An aspartate at the very end of the target's chain marks this binding site, where it meets the CDR2 loop of a nanobody. The target is an arsenate reductase from Oxalobacteraceae, and the site extends across its last helix and a neighboring strand. Every structure and outcome here comes from computer prediction, with nothing measured in an experiment.

Target sequence: MNTDITIYHNPRCTKSREALALLEQYSAQNKLQLHVIDYQKTPLTLAQLQAIQSQLATTVSSMVRDNEAEYAELNLAQADDVALLDAIAAHPKLLQRPIVVYRNRAVIGRPPELVHALFD

Starting nanobody: QVQLQESGGGLVQAGGSLRLSCTTSGFSRNVRLNSWFRQAPGEEREFVGAIRRRSGKTDYADSVKGRFTISRDNAKNTFYLQMNSLKTEDTAVYYCARISLEAPGGYGIVWGQGTQVTVSS

Here is the predicted structure of the unmutated complex.
């Protein structure tokens, strides 16, 4: 049973930084390991994205930023789930962030305070 | 289908107090977080505070710490926002929200319809 916290993080995103600060507090208080993944430097594979989608238990479209140029250029509004996940793997900017995973559950930290739901 | 209903909004003078209520219809074991947000005209919706469903622990935005308190009454399926020492910048539409993490509904947020709070100087 994995008790580590993972955040898929963009250091240039205010909401991602705010979520990270909350998680640093949680991890220190509860002596948990916190793994910070810069997903733009270490792009996620299709398999990793499928695992995250399962942990979120939401639509794949919720994992995609629809305000990026690639979204329109690749016609992602018409894409199926596999095409969306493939697009994120090829174009990491498309990933909605931050994503926080704890004990096989995940949230998108928008707003960042949604991370509190993972630690109830 | 779960619905949230806010009540208690209104006009209040600066320095005054107001208590908002959020009543949920329907029962759900999947709720992890009950939260209050607010939105002033032309602004993004802003976190105010939250209460964790199981532990009852609360967390607040810095702008309201020490002035606002969230509480709950599980028997009435209601949670509250007690707002004290109100300031004109607290003027906003206040929304309650329910956050769940459990399949088959998955991760999700359910929002209330909002209630107006106006703080006059």
């Amino acid at each position: 049973m994995n008790t580590d916290i993972t955040i898929y993080h963009n250091p240039r995103c205010t909401k991602s930084r705010e979520a990270l600060a909350l998680l640093e507090q949680y991890s220190a208080q509860n002596k948990l390991q916190l793994h910070v993944i810069d997903y733009q430097k270490t792009p996620l594979t299709l398999a990793q994205l499928q695992a995250i989608q399962s942990q979120l238990a939401t639509t794949v479209s919720s994992m995609v930023r629809d305000n990026e140029a690639e979204y329109a250029e690749l016609n992602l509004a018409q894409a199926d789930d596999v095409a969306l996940l493939d697009a994120i793997a090829a174009h990491p900017k498309l990933l909605q962030r931050p994503i926080v995973v704890y004990r096989n559950r995940a949230v998108i930290g928008r707003p960042p305070e949604l991370v509190h739901a993972l630690f109830d | 289908q779960v619905q949230l209903q806010e009540s208690g909004g209104g006009l209040v003078q600066a320095g005054g107090s107001l208590r908002l209520s959020c009543t949920t219809s329907g029962f759900s074991r999947n709720v992890r977080l009950n939260s209050w947000f607010r939105q002033a005209p032309g602004e993004e919706r802003e976190f105010v505070g939250a209460i964790r469903r199981r532990s009852g622990k609360t967390d607040y935005a810095d702008s309201v710490k020490g002035r606002f308190t969230i509480s709950r009454d599980n028997a009435k399926n209601t949670f509250y926002l007690q707002m004290n020492s109100l300031k004109t910048e607290d003027t906003a539409v206040y929304y309650c929200a329910r956050i769940s993490l459990e399949a088959p509904g998955g991760y999700g947020i359910v929002w209330g319809q909002g209630t107006q709070v106006t703080v006059s100087s």

Residues are numbered sequentially along each chain, not by an antibody scheme. Each variant is made from the running best and compared with it, and all mutations are in the binder.

What does R32H+Y107F do? In CDR1, Arg32 rests on the target's Ala117, near the like charge of Arg105. In CDR3, Tyr107 touches target residues Thr58, Val107 and Leu114 and hydrogen-bonds to the backbones of Leu56 and Ile108. The modelled interaction gets stronger, and both mutations are kept. His32 hydrogen-bonds to the target's Arg105, while Phe107 trades the Ile108 bond for added packing against Ile108 and Leu56. Less repulsion and better nonpolar contact may both contribute.

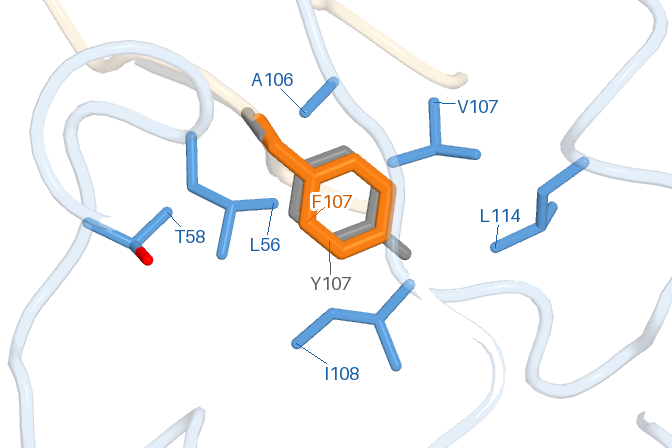
Y107F beside target Leu56, Val107, Ile108 and Leu114, with the old side chain gray, the new one orange and target residues blue. In every panel, a dashed line is a polar contact in that particular model; a bond that most other predictions lack is treated as absent in the text.

Can a smaller polar residue serve in CDR2, as in R52N? Arg52 lies against the target's Tyr26 and Asp120, hydrogen-bonding to Tyr26 and the Phe119 backbone. The mutation is predicted to be severely damaging, and the binder can no longer be placed reliably. Asparagine is probably too short to span these partners.

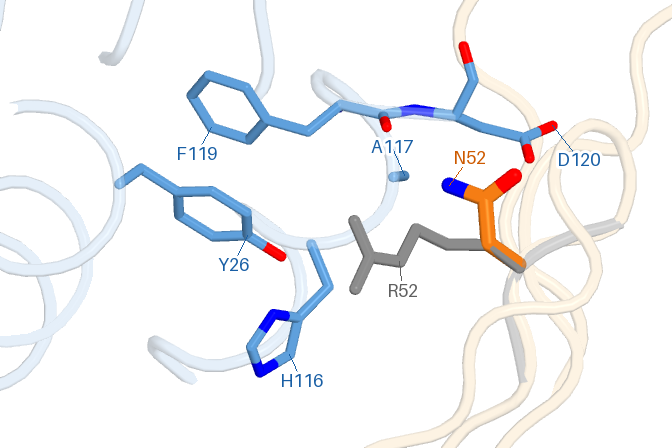
R52N overlaid on the earlier pose, with target Tyr26, Phe119 and Asp120.

How does H32R+R53S fare? His32 bonds to the target's Arg105 and touches Ala117, while Arg53 makes a backbone hydrogen bond to Asp120. This variant comes out far behind in the prediction. Ser53 keeps that bond, but Arg32 again faces a positive charge, and binder Arg52 loses its bond to target Tyr26. Repulsion is a plausible cause, though the pair cannot separate the two effects.

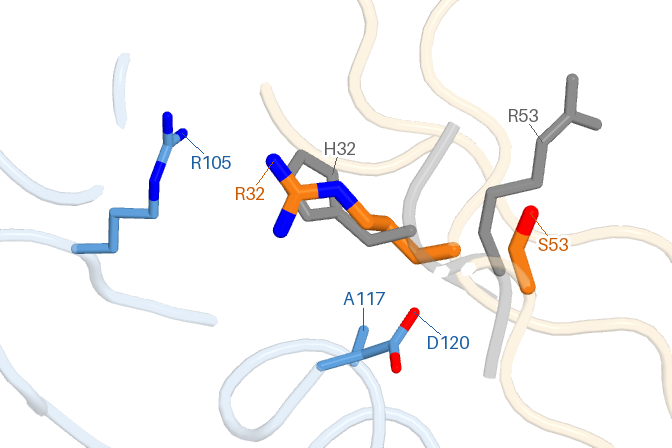
H32R+R53S with target Arg105, Ala117 and Asp120.

What follows from shortening a CDR3 side chain with L101V? Leu101 sits among the target's Arg105, Val107, Ala117 and Leu118. The modelled interaction gets much weaker. Val101 makes no lasting contact, and elsewhere binder Arg52 parts from target Tyr26. Valine is still nonpolar, but it apparently lacks the reach to fill this spot.

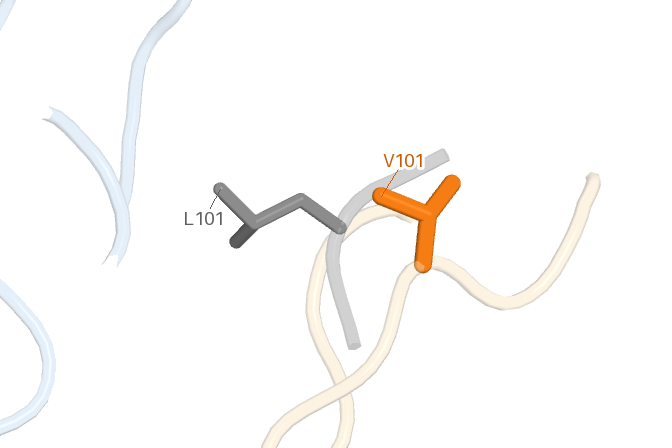
L101V, with the old binder superimposed on the new pose and no target residue near enough to draw.

Could a nonpolar side chain, through R52I, take over Arg52's contacts with the target's Tyr26, Phe119 and Asp120? The exchange is computed to be highly unfavorable, leaving no dependable binding arrangement. Isoleucine has neither a charge nor side-chain hydrogen-bond donors, which likely matters beside the acidic end of the target.

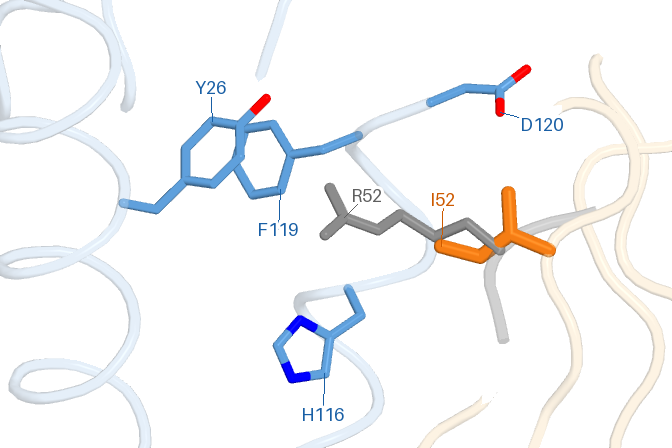
R52I with target Tyr26, His116, Phe119 and Asp120.

What about R53S alone, where Arg53 meets the target only through a backbone hydrogen bond to Asp120? It is predicted to be beneficial and joins the running best. Ser53 makes the same bond, so the contacts do not explain the gain. The result does point to H32R as the likely liability in the earlier pair.

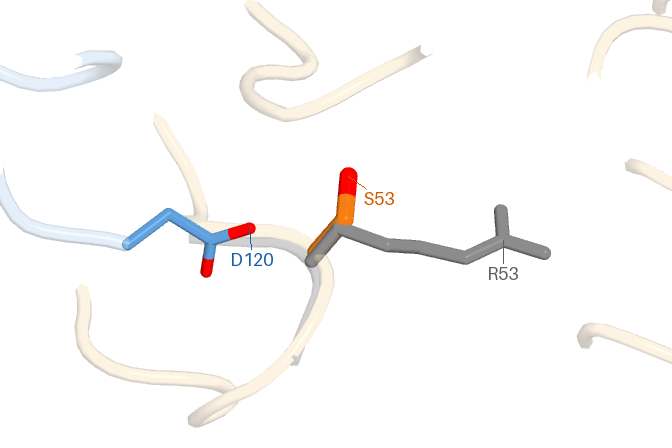
R53S beside target Asp120.

Does L101D suit a position where leucine touches the target's positive Arg105 as well as Ala117 and Leu118? The mutation is predicted to be strongly deleterious, and no trustworthy complex emerges. Any attraction to the arginine is probably outweighed by lost packing and the cost of putting a charge against nonpolar groups.

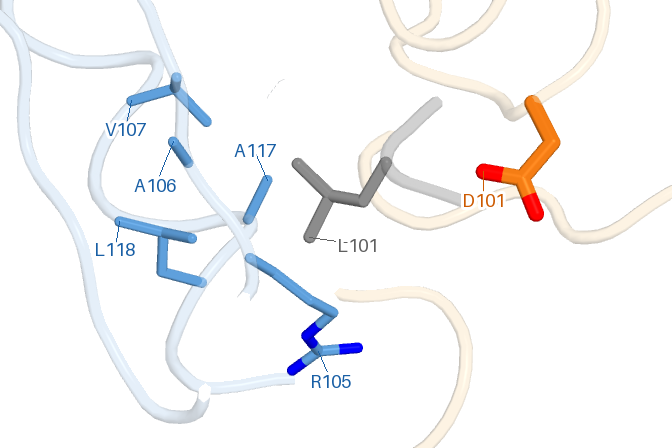
L101D placed on the earlier pose, with target Arg105, Val107, Ala117 and Leu118.

What happens with L33N+S53R? Leu33 in CDR1 lies on the target's His116 and Ala117, and Ser53 has its backbone bond to Asp120. The pair falls far behind in the prediction, with the binder's placement uncertain. Because earlier designs docked with Arg53, suspicion rests mainly on the polar Asn33, although it is not tested alone.

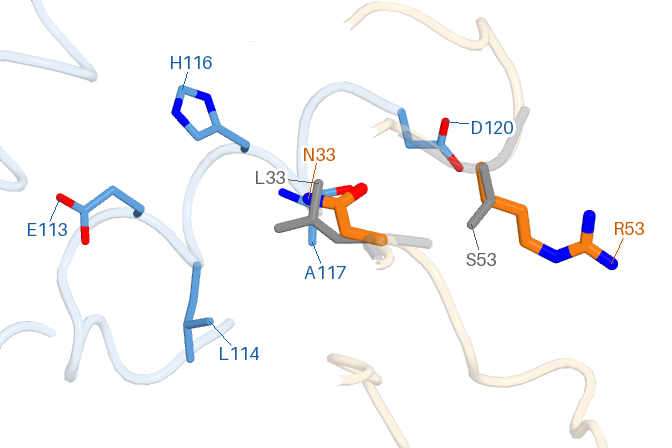
L33N+S53R overlaid on the earlier pose, with target His116, Ala117 and Asp120.

And L33V, which keeps a nonpolar residue where Leu33 meets the target's His116 and Ala117? This is computed to be very unfavorable too, and yields no reliable model of the complex. Nonpolar character alone seems insufficient, and leucine's length and shape are probably needed to reach the helix.

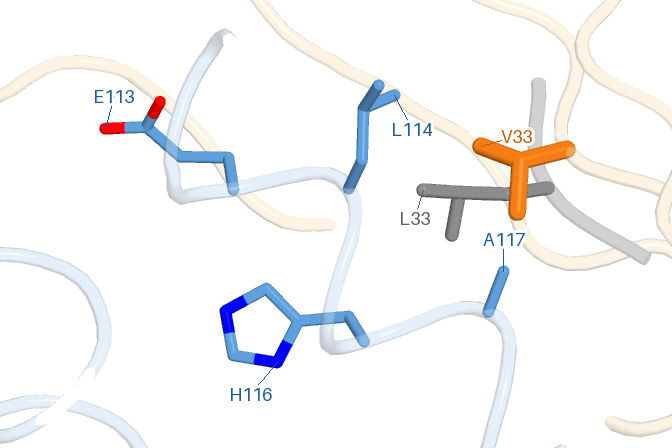
L33V with target Glu113, Leu114, His116 and Ala117.

How does I109H affect CDR3, where Ile109 leans on the target's Leu114? The modelled interaction becomes far weaker. His109 only grazes that leucine, and binder Arg52 loses its packing against target Tyr26. A flat, polar ring is presumably a poorer partner for leucine than a branched hydrocarbon is.

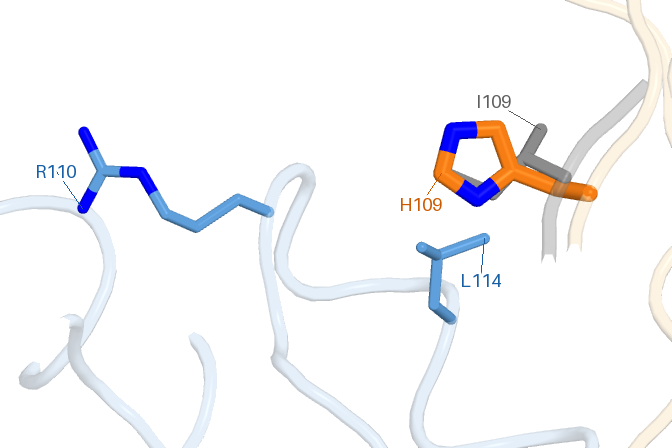
I109H with target Arg110 and Leu114.

Can the large ring of R52W stand in for Arg52 against the target's Tyr26 and Asp120? It is predicted to be very damaging, and the binder finds no convincing position. With small polar, aliphatic and aromatic replacements all behind, the site appears to favor arginine's combination of reach, charge and hydrogen bonding.

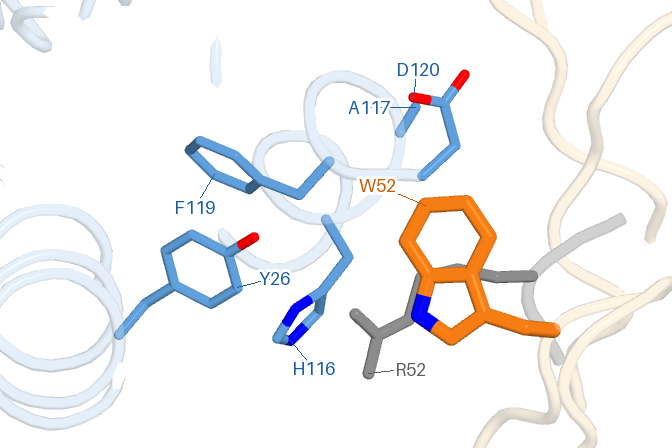
R52W with target Tyr26, His116, Phe119 and Asp120.

What comes of E102G, given that Glu102 in CDR3 lies against the target's Arg105 and forms a salt bridge with it? The mutation is predicted to be advantageous and is carried forward. Gly102 hardly contacts the arginine, so the gain has no direct explanation in the contacts. Glycine may let the loop settle more comfortably, and a salt bridge can contribute little when water competes for both charges.

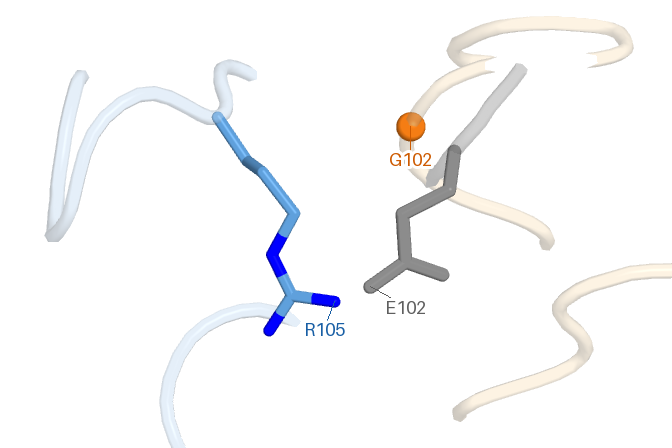
E102G beside target Arg105.

Where does L101E+G102Q land? Leu101 contacts the target's Arg105, Val107, Ala117 and Leu118, while Gly102 just brushes Arg105. The prediction puts this variant far behind. Glu101 gains a salt bridge to target Arg105 but gives up leucine's packing, and Gln102 has no consistent partner. Binder Phe107 also shifts away from target Leu56 and Ile108. Losing the leucine is the likelier cause, given the other variants at 101, but glutamine may contribute.

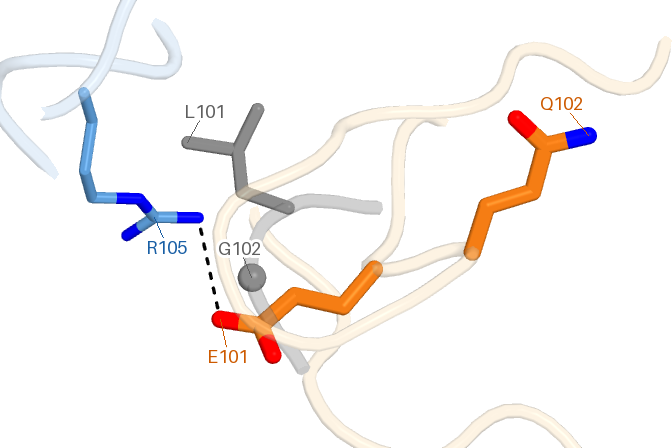
L101E+G102Q near target Arg105, with the old binder superimposed on the new pose.

Does adding a side chain with G105V matter, where the binder's Gly105 only skims the target's Ala57? The change is predicted to be neutral, and the running best keeps glycine. Val105 makes equally scant contact, suggesting that this position lies at the margin of the interface.

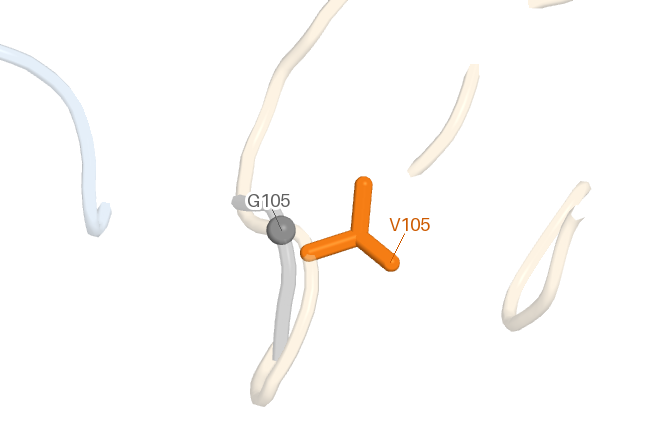
G105V, with no target residue close enough to show.

What does H32R do by itself? His32 now hydrogen-bonds to the target's Arg105 and Asp120 and rests against Ala117 and Asp120. The modelled interaction gets weaker, so histidine stays. Arg32 retains the Ala117 contact but loses both bonds and brings its charge near target Arg105. This isolates a predicted benefit of histidine, probably from hydrogen bonding without repulsion.

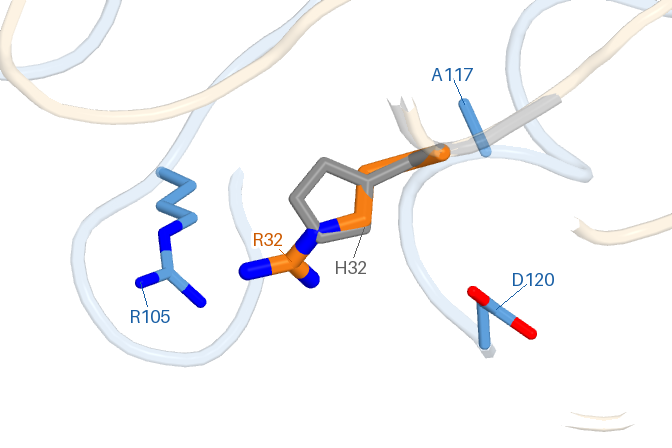
H32R with target Arg105, Ala117 and Asp120.

Can leucine replace the aromatic ring through F107L? The binder's Phe107 nestles among target Leu56, Val107, Ile108 and Leu114, and its backbone bonds to that of Leu56. The mutation is computed to be strongly unfavorable. Leu107 holds no stable contact with the target, which suggests that this patch takes a broad ring to cover.

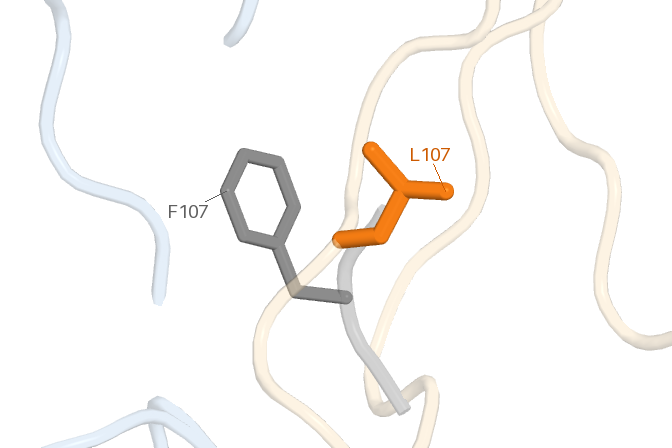
F107L, with the old binder overlaid on the new pose and no target residue within drawing range.

The best design overall carries R32H+R53S+E102G+Y107F. It comes out far ahead of the start in the prediction, and its interface is modelled with confidence.

Final nanobody: QVQLQESGGGLVQAGGSLRLSCTTSGFSRNVHLNSWFRQAPGEEREFVGAIRSRSGKTDYADSVKGRFTISRDNAKNTFYLQMNSLKTEDTAVYYCARISLGAPGGFGIVWGQGTQVTVSS

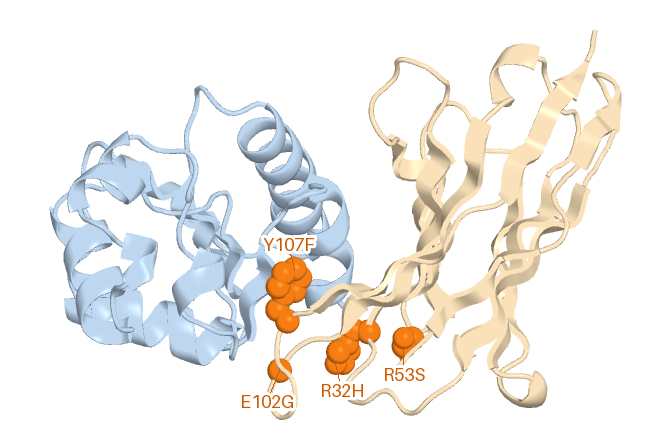
The whole final complex, with the target pale blue, the binder pale orange and side chains that differ from the start as orange spheres.

Against this target, the predictions favor a nonpolar core with side chains long enough to reach their partners. The binder's Leu33 covers target His116 and Ala117, its Leu101 fits between the strand and the last helix, and its Ile109 meets target Leu114. An aromatic ring at binder position 107 completes the core, although phenylalanine is never compared with tyrosine in isolation.

At the polar edge, they favor binder Arg52 reaching target Tyr26, Phe119 and Asp120, and binder His32 bonding to target Arg105 and Asp120. Small residues suit binder positions 53 and 102, while 105 tolerates valine. The changes to avoid, by these predictions, are replacing Arg52, returning arginine to position 32, and making the core residues smaller or polar, even when that offers a salt bridge to the target's Arg105.